Mutating an antibody Fv against a gp53-like domain-containing protein

The target is the gp53-like domain-containing protein of Megamonas funiformis: FPIVQFIQWGITSDGKKGVSFPIVFKNVHALTMGNLNNTSWSPHFRDVTTTGFKATVEGTGYSYHGYWIAIGK

The starting Fv, numbered sequentially along each chain, is: VH: EVQLQQSGAELVKPGASVKLSCKASGYTFTDYEIHWVKQRPGRGLEWIGRIDPEYGDIKYNLKFKSKATLTVDKPSSTAYMQLSSLTSEDSAVYYCARNDDDLGPGMVYWGQGTTLTVSS VL: QAVVTQESALTTSPGETVTLTCRSSTGAITNSDFVNWVQEKPRHLFTGLIGGTSKRAPGVPARFSGSLIGNKAALTITGAQTEDEAIYFCALITPTTSVFGGGTKLTVL

Structure prediction before any mutation:
Amino acid sequence: FPIVQFIQWGITSDGKKGVSFPIVFKNVHALTMGNLNNTSWSPHFRDVTTTGFKATVEGTGYSYHGYWIAIGK
Amino acid sequence: EVQLQQSGAELVKPGASVKLSCKASGYTFTDYEIHWVKQRPGRGLEWIGRIDPEYGDIKYNLKFKSKATLTVDKPSSTAYMQLSSLTSEDSAVYYCARNDDDLGPGMVYWGQGTTLTVSS
Amino acid sequence: QAVVTQESALTTSPGETVTLTCRSSTGAITNSDFVNWVQEKPRHLFTGLIGGTSKRAPGVPARFSGSLIGNKAALTITGAQTEDEAIYFCALITPTTSVFGGGTKLTVL
Repeated sequence: FPIVQFIQWGITSDGKKGVSFPIVFKNVHALTMGNLNNTSWSPHFRDVTTTGFKATVEGTGYSYHGYWIAIGK
Repeated sequence: EVQLQQSGAELVKPGASVKLSCKASGYTFTDYEIHWVKQRPGRGLEWIGRIDPEYGDIKYNLKFKSKATLTVDKPSSTAYMQLSSLTSEDSAVYYCARNDDDLGPGMVYWGQGTTLTVSS
Repeated sequence: QAVVTQESALTTSPGETVTLTCRSSTGAITNSDFVNWVQEKPRHLFTGLIGGTSKRAPGVPARFSGSLIGNKAALTITGAQTEDEAIYFCALITPTTSVFGGGTKLTVL
């Protein structure tokens, strides 16, 4: 059977409170995020599920702000 | 209102351990990081570390990594710092502090401090 | 590990504008860093004034402001008051650590 994957994307100003995917995935295969605060701080992805994720600044409890891209099926 | 209530003064002997507490109220404990800070007279402030109460993630000042252990108890909304193998250099006032989400990382709301005296 | 440097002491008068600075040994302080300004008053009374380099904490008077100036972080008190006499610490917040400056003793005469 062919494996069908699709891409979802968005932006959040409050990654710690969570991001809901517009479409529920069956599986999440990749997740990445760019930083809108013009910083070198990396995202720490939390609570990644088929419905969404949370993101904090690595090494802190601060909310991550930026654009995200998720790939899955 | 945000309050951080710290445990009372401690007098302990060298070589012992002590566990200091910081009880939070007036907010959702797991939503904010807790910092720990040491103050000795004439030595300014030293950052010991921070803990994310929701996930238990910890960052230590490397200087304190073998001295301090940070933990939380979510049901009681209490952060703890254990100091081990105490020496006179550990005599200080110790503070807990919380960030504010709108301000980002940092130490905005402070406890009243706990005085630790290590005396032989 | 960074060393954060502040003026050891400054003197001002009521109504004057005074600027305290905060410098990192590792290079310029940029928007990749977060700077926290904290006030210590007698009997170990600590209050966070500024977080995120420039954001005033709730209840902090409008005369306090934070900024980046050149390679440094700055705390400016516009129209200093006698109750502003205190010790002011900056802290440089990074993803892995936090470093306090030595503190600036501000005298208001």

Nothing here is measured experimentally; all structures and binding effects are computational predictions.

Round 1. The first mutations are heavy-chain E54->Q + G104->W + light-chain S32->T + P95->H. E54 and G104 graze target K54 and Y62, respectively, while S32 makes a backbone hydrogen bond to target W41 and P95 packs against it. With these mutations, the starting design is predicted to remain the better binder and stays the running best. The variant cannot be placed reliably on the target. Added bulk near the target's aromatic rings may be responsible, but no mutation is isolated.

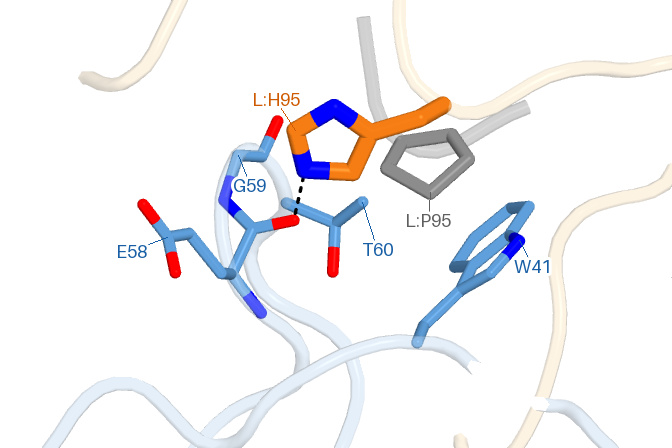
Light-chain P95->H near target W41, E58, G59 and T60, with the old side chain gray, the new one orange and target residues blue. These views use one predicted model apiece and draw its polar contacts as dashes; the text counts only contacts that most of the models share.

Round 2. Heavy-chain R50->F replaces an arginine that hydrogen-bonds to the backbone of target G59. The mutation leaves the Fv a weaker predicted binder and is dropped. No dependable pose emerges. Phenylalanine cannot donate that hydrogen bond, and in these surroundings it apparently offers too little in exchange.

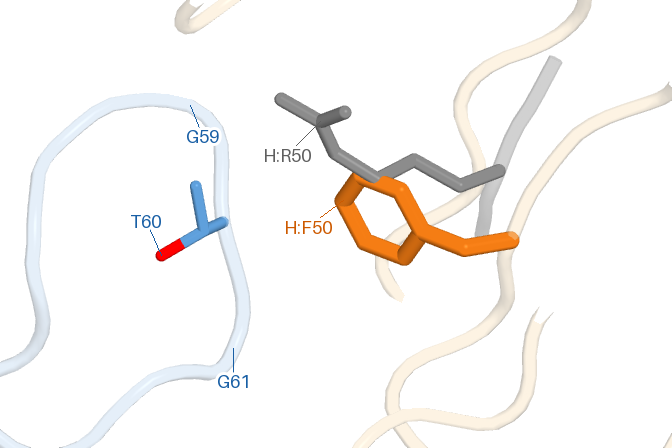
Heavy-chain R50->F near target G59, T60 and G61.

Round 3. Heavy-chain Y32->L + light-chain N31->S alters residues that only brush target K16 and N38, respectively. This form is expected to grip the target about as tightly as the running best, which is retained. L32 skims target K16 and G61, and S31 still brushes N38. Both positions seem peripheral enough to accept a smaller neutral side chain.

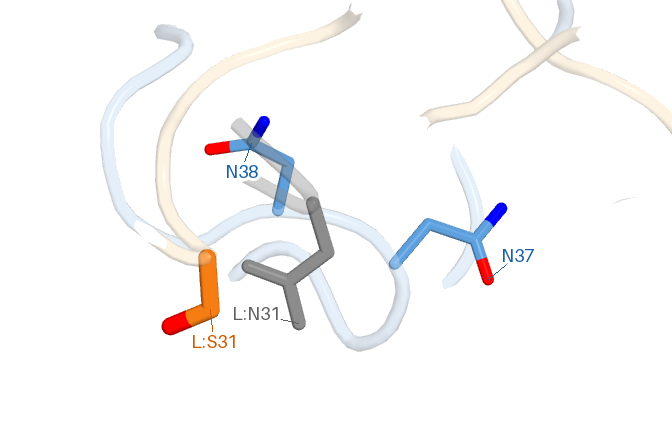
Light-chain N31->S near target N37 and N38.

Round 4. Light-chain P95->G removes the CDR-L3 proline ring that rests on target W41. Set against the running best, the variant is a weaker predicted binder and is discarded. Its position on the target is uncertain. Proline stacks well on aromatic rings and stiffens a loop, and glycine probably gives up both benefits.

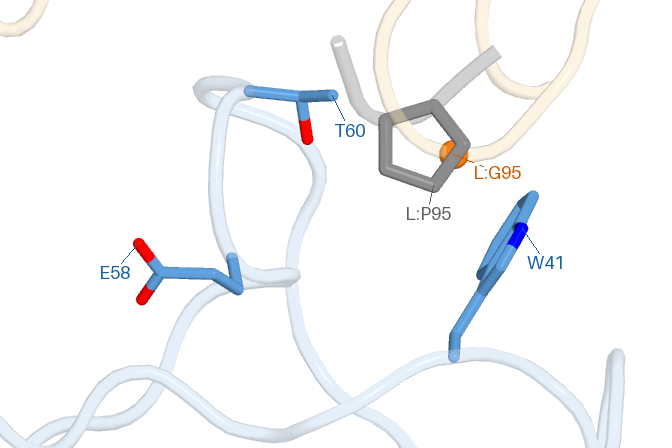
Light-chain P95->G near target W41, E58 and T60.

Round 5. Heavy-chain G104->S + light-chain N31->F enlarges residues in faint contact with target Y62 and N38, respectively. If this pair goes in, the running best is predicted to be the better binder, so it stands. The model finds no convincing pose, and such faint starting contacts do not explain the loss.

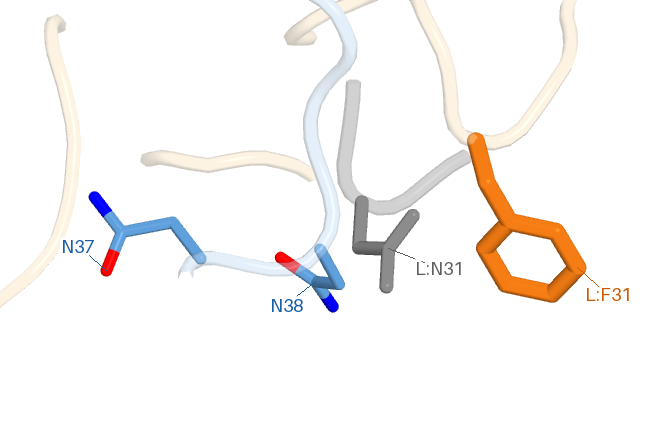
Light-chain N31->F near target N37 and N38.

Round 6. In heavy-chain E33->V + light-chain S32->D, the outgoing glutamate hydrogen-bonds to the backbone of target G61, and the serine makes a backbone hydrogen bond to target W41. The pair leaves the Fv a stronger predicted binder and becomes the running best. V33 packs against target G61 and Y62, while D32 only skims target N38 through W41. Heavy-chain H35 and R50 now also pack against Y62, and heavy-chain E54 gains a salt bridge to target K54, although heavy-chain D31 loses its backbone bond to target K16. A small nonpolar residue plausibly lets the tyrosine settle closer than a charged one does, but the mutations share the credit.

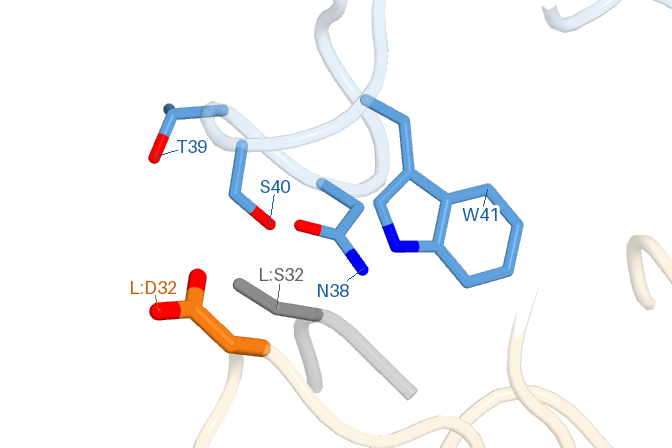
Light-chain S32->D near target N38, T39, S40 and W41.

Round 7. Next comes heavy-chain T30->D + V33->D + D57->E + light-chain D32->G. T30 makes a backbone hydrogen bond to target K16, V33 packs on target G61 and Y62, and D57 pairs with target R46 while touching T60. Light-chain D32 skims target N38 through W41. This form is predicted to grip far less tightly and is rejected. It has no trustworthy pose. Burying a charge at position 33 is a likely cost, though the other mutations may contribute.

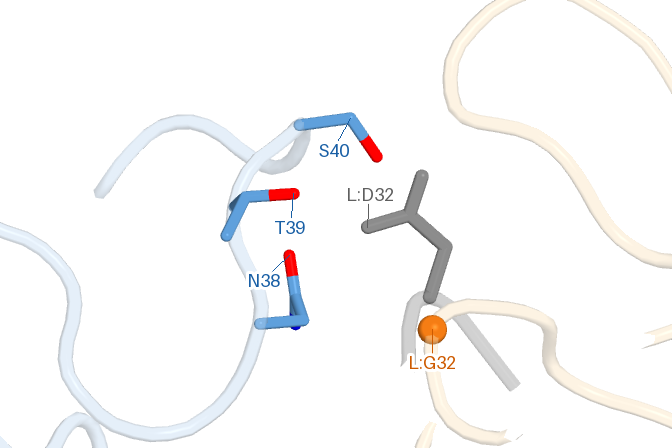
Light-chain D32->G near target N38, T39 and S40.

Round 8. This round tests heavy-chain D31->L + Y32->R + D52->E + Y55->D. D31 packs against target K17, Y32 grazes target K16 and K17, and D52 forms a salt bridge with K16 while touching target G61. Y55 lies on target R46 and T56 and hydrogen-bonds to D47. The variant is a far weaker predicted binder than the running best and is set aside. No reliable complex results. Charge repulsion could contribute, since R32 would approach the target's lysines and D55 would face target D47, without the tyrosine's broad packing surface.

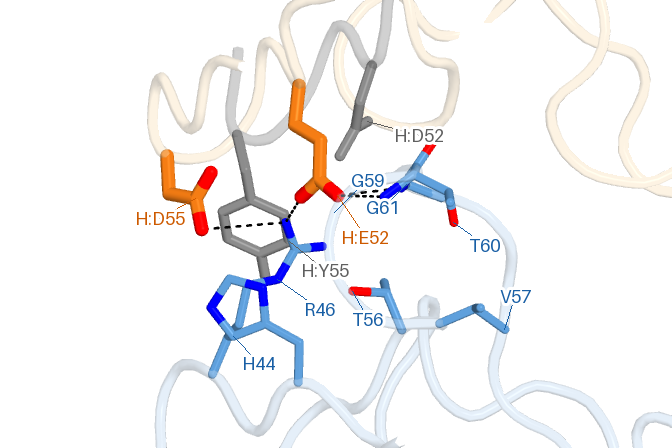
Heavy-chain D52->E + Y55->D near target H44, R46, T56, G59 and G61.

Round 9. Heavy-chain Y32->D + V33->E + D57->E + light-chain D32->S includes a reversal of round 6. Y32 grazes target K16 and K17, V33 packs on target G61 and Y62, D57 contacts target R46 and T60, and light-chain D32 skims target N38 through W41. With this set, the running best is expected to be by far the better binder, and it stays. E33 and S32 recover their original hydrogen bonds, E57 keeps the salt bridge, and heavy-chain D32 grazes K16. However, heavy-chain H35 and R50 lose their packing on Y62, which suggests that enclosing this ring matters more than the recovered bonds.

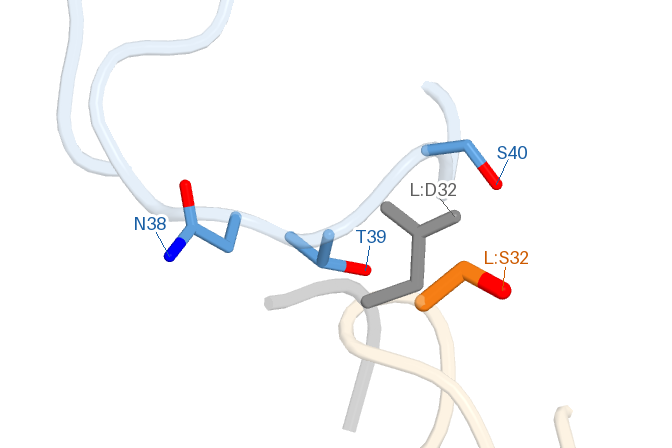
Light-chain D32->S near target N38, T39 and S40.

Round 10. The mutations are heavy-chain Y32->F + R50->Y + Y55->K + light-chain P95->S. Y32 brushes target K16 and K17, and R50 bonds to the target G59 backbone while packing on T60 and Y62. Y55 engages target R46, D47 and T56, and P95 rests on target W41. The set leaves the Fv a much weaker predicted binder and is not kept. The binding mode is unresolved. Likely costs are a lysine beside target R46 and the loss of the proline ring, but their shares are unknown.

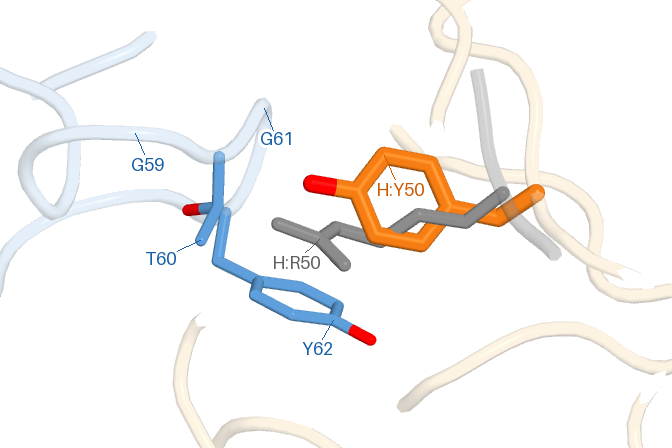
Heavy-chain R50->Y near target G59, T60, G61 and Y62.

Round 11. Heavy-chain D101->G replaces a CDR-H3 aspartate that makes a backbone hydrogen bond to target H65 and sits close to target D14. The glycine form is predicted to grip more tightly and becomes the running best. G101 only grazes target S13 and S63, and light-chain D32 gains packing on target S40. Since the glycine contributes so little contact, relief of repulsion between the aspartates is the likely reason.

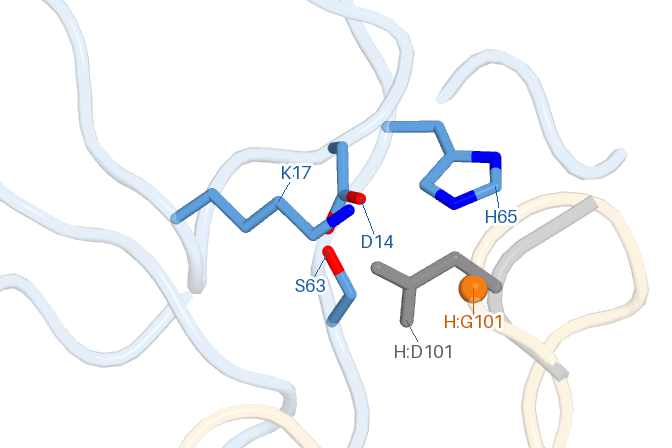
Heavy-chain D101->G near target D14, K17, S63 and H65.

Round 12. This round combines heavy-chain R50->F + D57->E + G101->N + V108->H. R50 bonds to the target G59 backbone and packs on T60 and Y62, while D57 pairs with target R46 and touches T60. G101 grazes target S13 and S63, and V108 has no persistent contact. Set against the running best, the variant is a stronger predicted binder and replaces it. F50 keeps the packing, E57 keeps its contacts and also reaches G59, and H108 remains off the interface. N101 packs against target D14 and S63 and hydrogen-bonds to D14, as a neutral amide can without repulsion. Heavy-chain H35 gains a hydrogen bond to Y62, and heavy-chain T30 and D31 gain backbone bonds to target K16. F50 may fit better than in round 2 because position 50 now lies against Y62, but no single mutation can be credited.

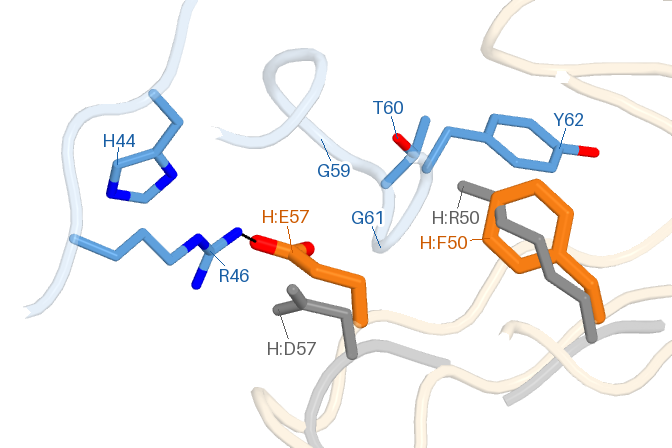
Heavy-chain D57->E + R50->F near target R46, G59, T60 and Y62.

Round 13. The set is heavy-chain E57->A + P105->I + light-chain D32->H + T94->F. E57 pairs with target R46 and packs on G59 and T60, and P105 packs on target W41 and Y62. D32 and T94 brush target N38 and W41, respectively. If these go in, the running best is predicted to be the better binder, so it is kept. I105 retains both aromatic partners, H32 packs on N38, and F94 makes no lasting contact. A57 touches only T60, and heavy-chain K59 loses its bond to the target G59 backbone. The missing salt bridge is a plausible cause, though not an isolated one.

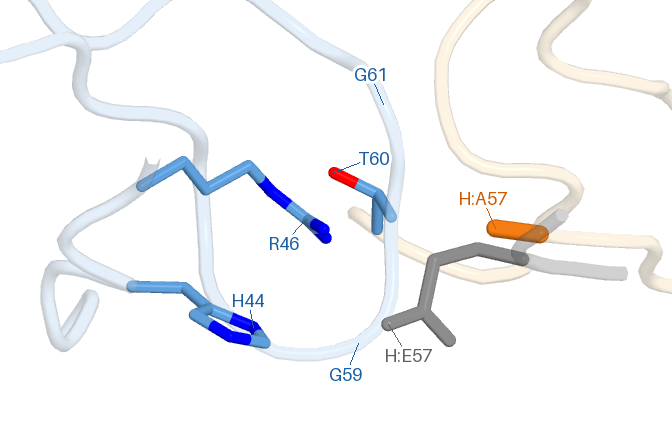
Heavy-chain E57->A near target R46, G59, T60 and G61.

Round 14. Light-chain P95->G is tested in the current background, where the proline packs on target W41 and V57. It leaves the Fv a weaker predicted binder and is dropped. G95 scarcely reaches W41. Light-chain T96 picks up target T60, but heavy-chain D31 and K59 lose their hydrogen bonds to target K16 and G59. These distant losses suggest that the proline helps seat the whole Fv.

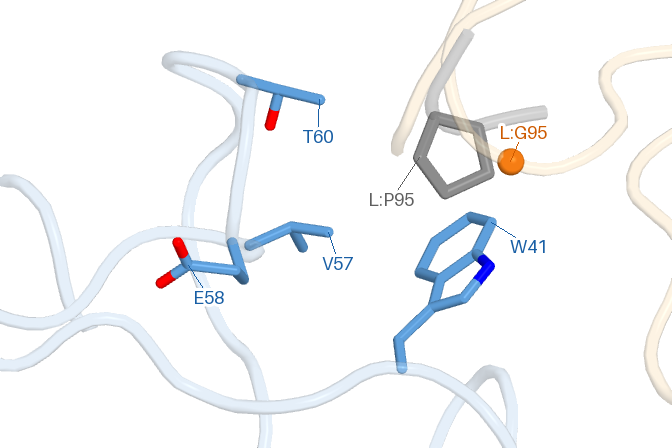
Light-chain P95->G near target W41, V57, E58 and T60.

Round 15. Heavy-chain Y32->E + G106->P changes a tyrosine that grazes target K16 and K17 and a glycine that grazes target Y62. This form is expected to grip far less tightly and is discarded. E32 forms no salt bridge, merely brushing K16. P106 packs on Y62, but heavy-chain H35 loses its hydrogen bond to that residue, and heavy-chain T30 and D31 lose theirs to K16. Despite new contacts with target N37 and W41 elsewhere, the pair appears to unseat CDR-H1.

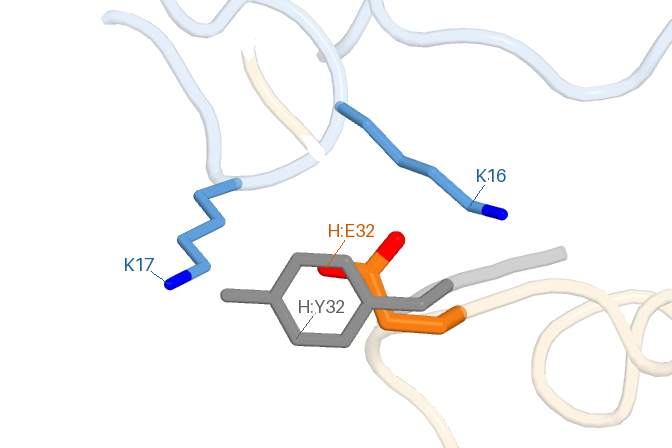
Heavy-chain Y32->E near target K16 and K17.

Round 16. In heavy-chain G106->W + light-chain P95->I, the glycine grazes target Y62 and the proline packs on target W41 and V57. The variant is a weaker predicted binder than the running best, which stands. W106 finds no stable partner, and I95 keeps W41 but loses V57. The same CDR-H1 hydrogen bonds disappear as in round 15, hinting that a side chain at 106 disturbs the fit.

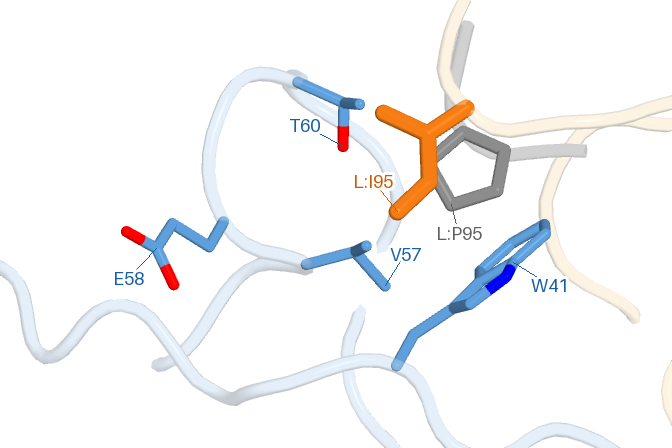
Light-chain P95->I near target W41, V57, E58 and T60.

Round 17. Heavy-chain V33->E + G106->I replaces the valine packed on target G61 and Y62 and the glycine that brushes Y62. With this pair, the running best is predicted to be much the better binder and is retained. The variant cannot be positioned with confidence. Charge and bulk beside the same ring could each be at fault.

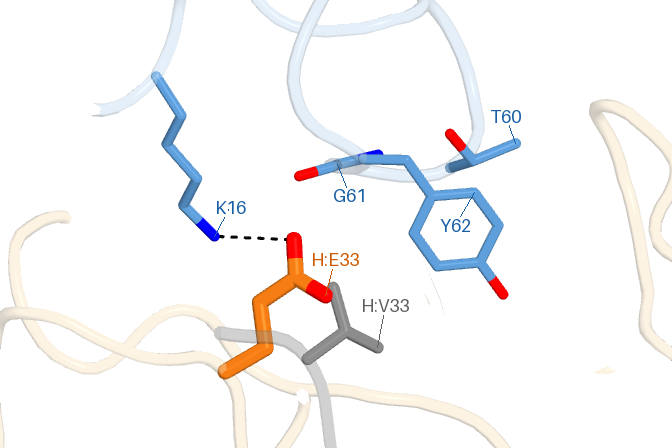
Heavy-chain V33->E near target K16, T60, G61 and Y62.

The best design overall comes from round 12 and differs from the start by heavy-chain E33->V + R50->F + D57->E + D101->N + V108->H + light-chain S32->D. It is predicted to bind far better than the start, with moderate confidence in the modelled interface.

Its sequence is: VH: EVQLQQSGAELVKPGASVKLSCKASGYTFTDYVIHWVKQRPGRGLEWIGFIDPEYGEIKYNLKFKSKATLTVDKPSSTAYMQLSSLTSEDSAVYYCARNDNDLGPGMHYWGQGTTLTVSS VL: QAVVTQESALTTSPGETVTLTCRSSTGAITNDDFVNWVQEKPRHLFTGLIGGTSKRAPGVPARFSGSLIGNKAALTITGAQTEDEAIYFCALITPTTSVFGGGTKLTVL

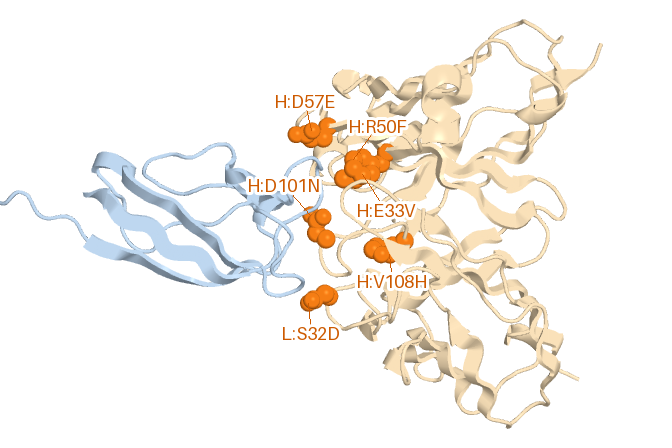
The final complex, with the target pale blue, the binder pale orange and side chains that differ from the start as orange spheres.

The predictions favor close, largely nonpolar packing around target Y62 and W41. Heavy-chain V33, F50, N99 and P105 surround Y62, and heavy-chain H35 hydrogen-bonds to it. Heavy-chain P105 and light-chain F34 and P95 cover W41. The proline at light-chain 95 has direct support, since glycine alone weakens predicted binding in both backgrounds tested.

Around these rings, the predictions favor matching the target's charges. Heavy-chain D52 pairs with target K16, which the heavy-chain T30 and D31 backbone also holds. An acid at heavy-chain 57 pairs with target R46, while heavy-chain Y55 packs on R46 and bonds to target D47. Heavy-chain 101, facing target D14, is better neutral, whether glycine or asparagine.

The clearest things to avoid are an acid at heavy-chain 101 and glycine at light-chain 95. On weaker evidence, drawn only from combined mutations, the predictions also disfavor an acid at heavy-chain 33, a charge at heavy-chain 32 or 55, and replacement of heavy-chain G104 or G106.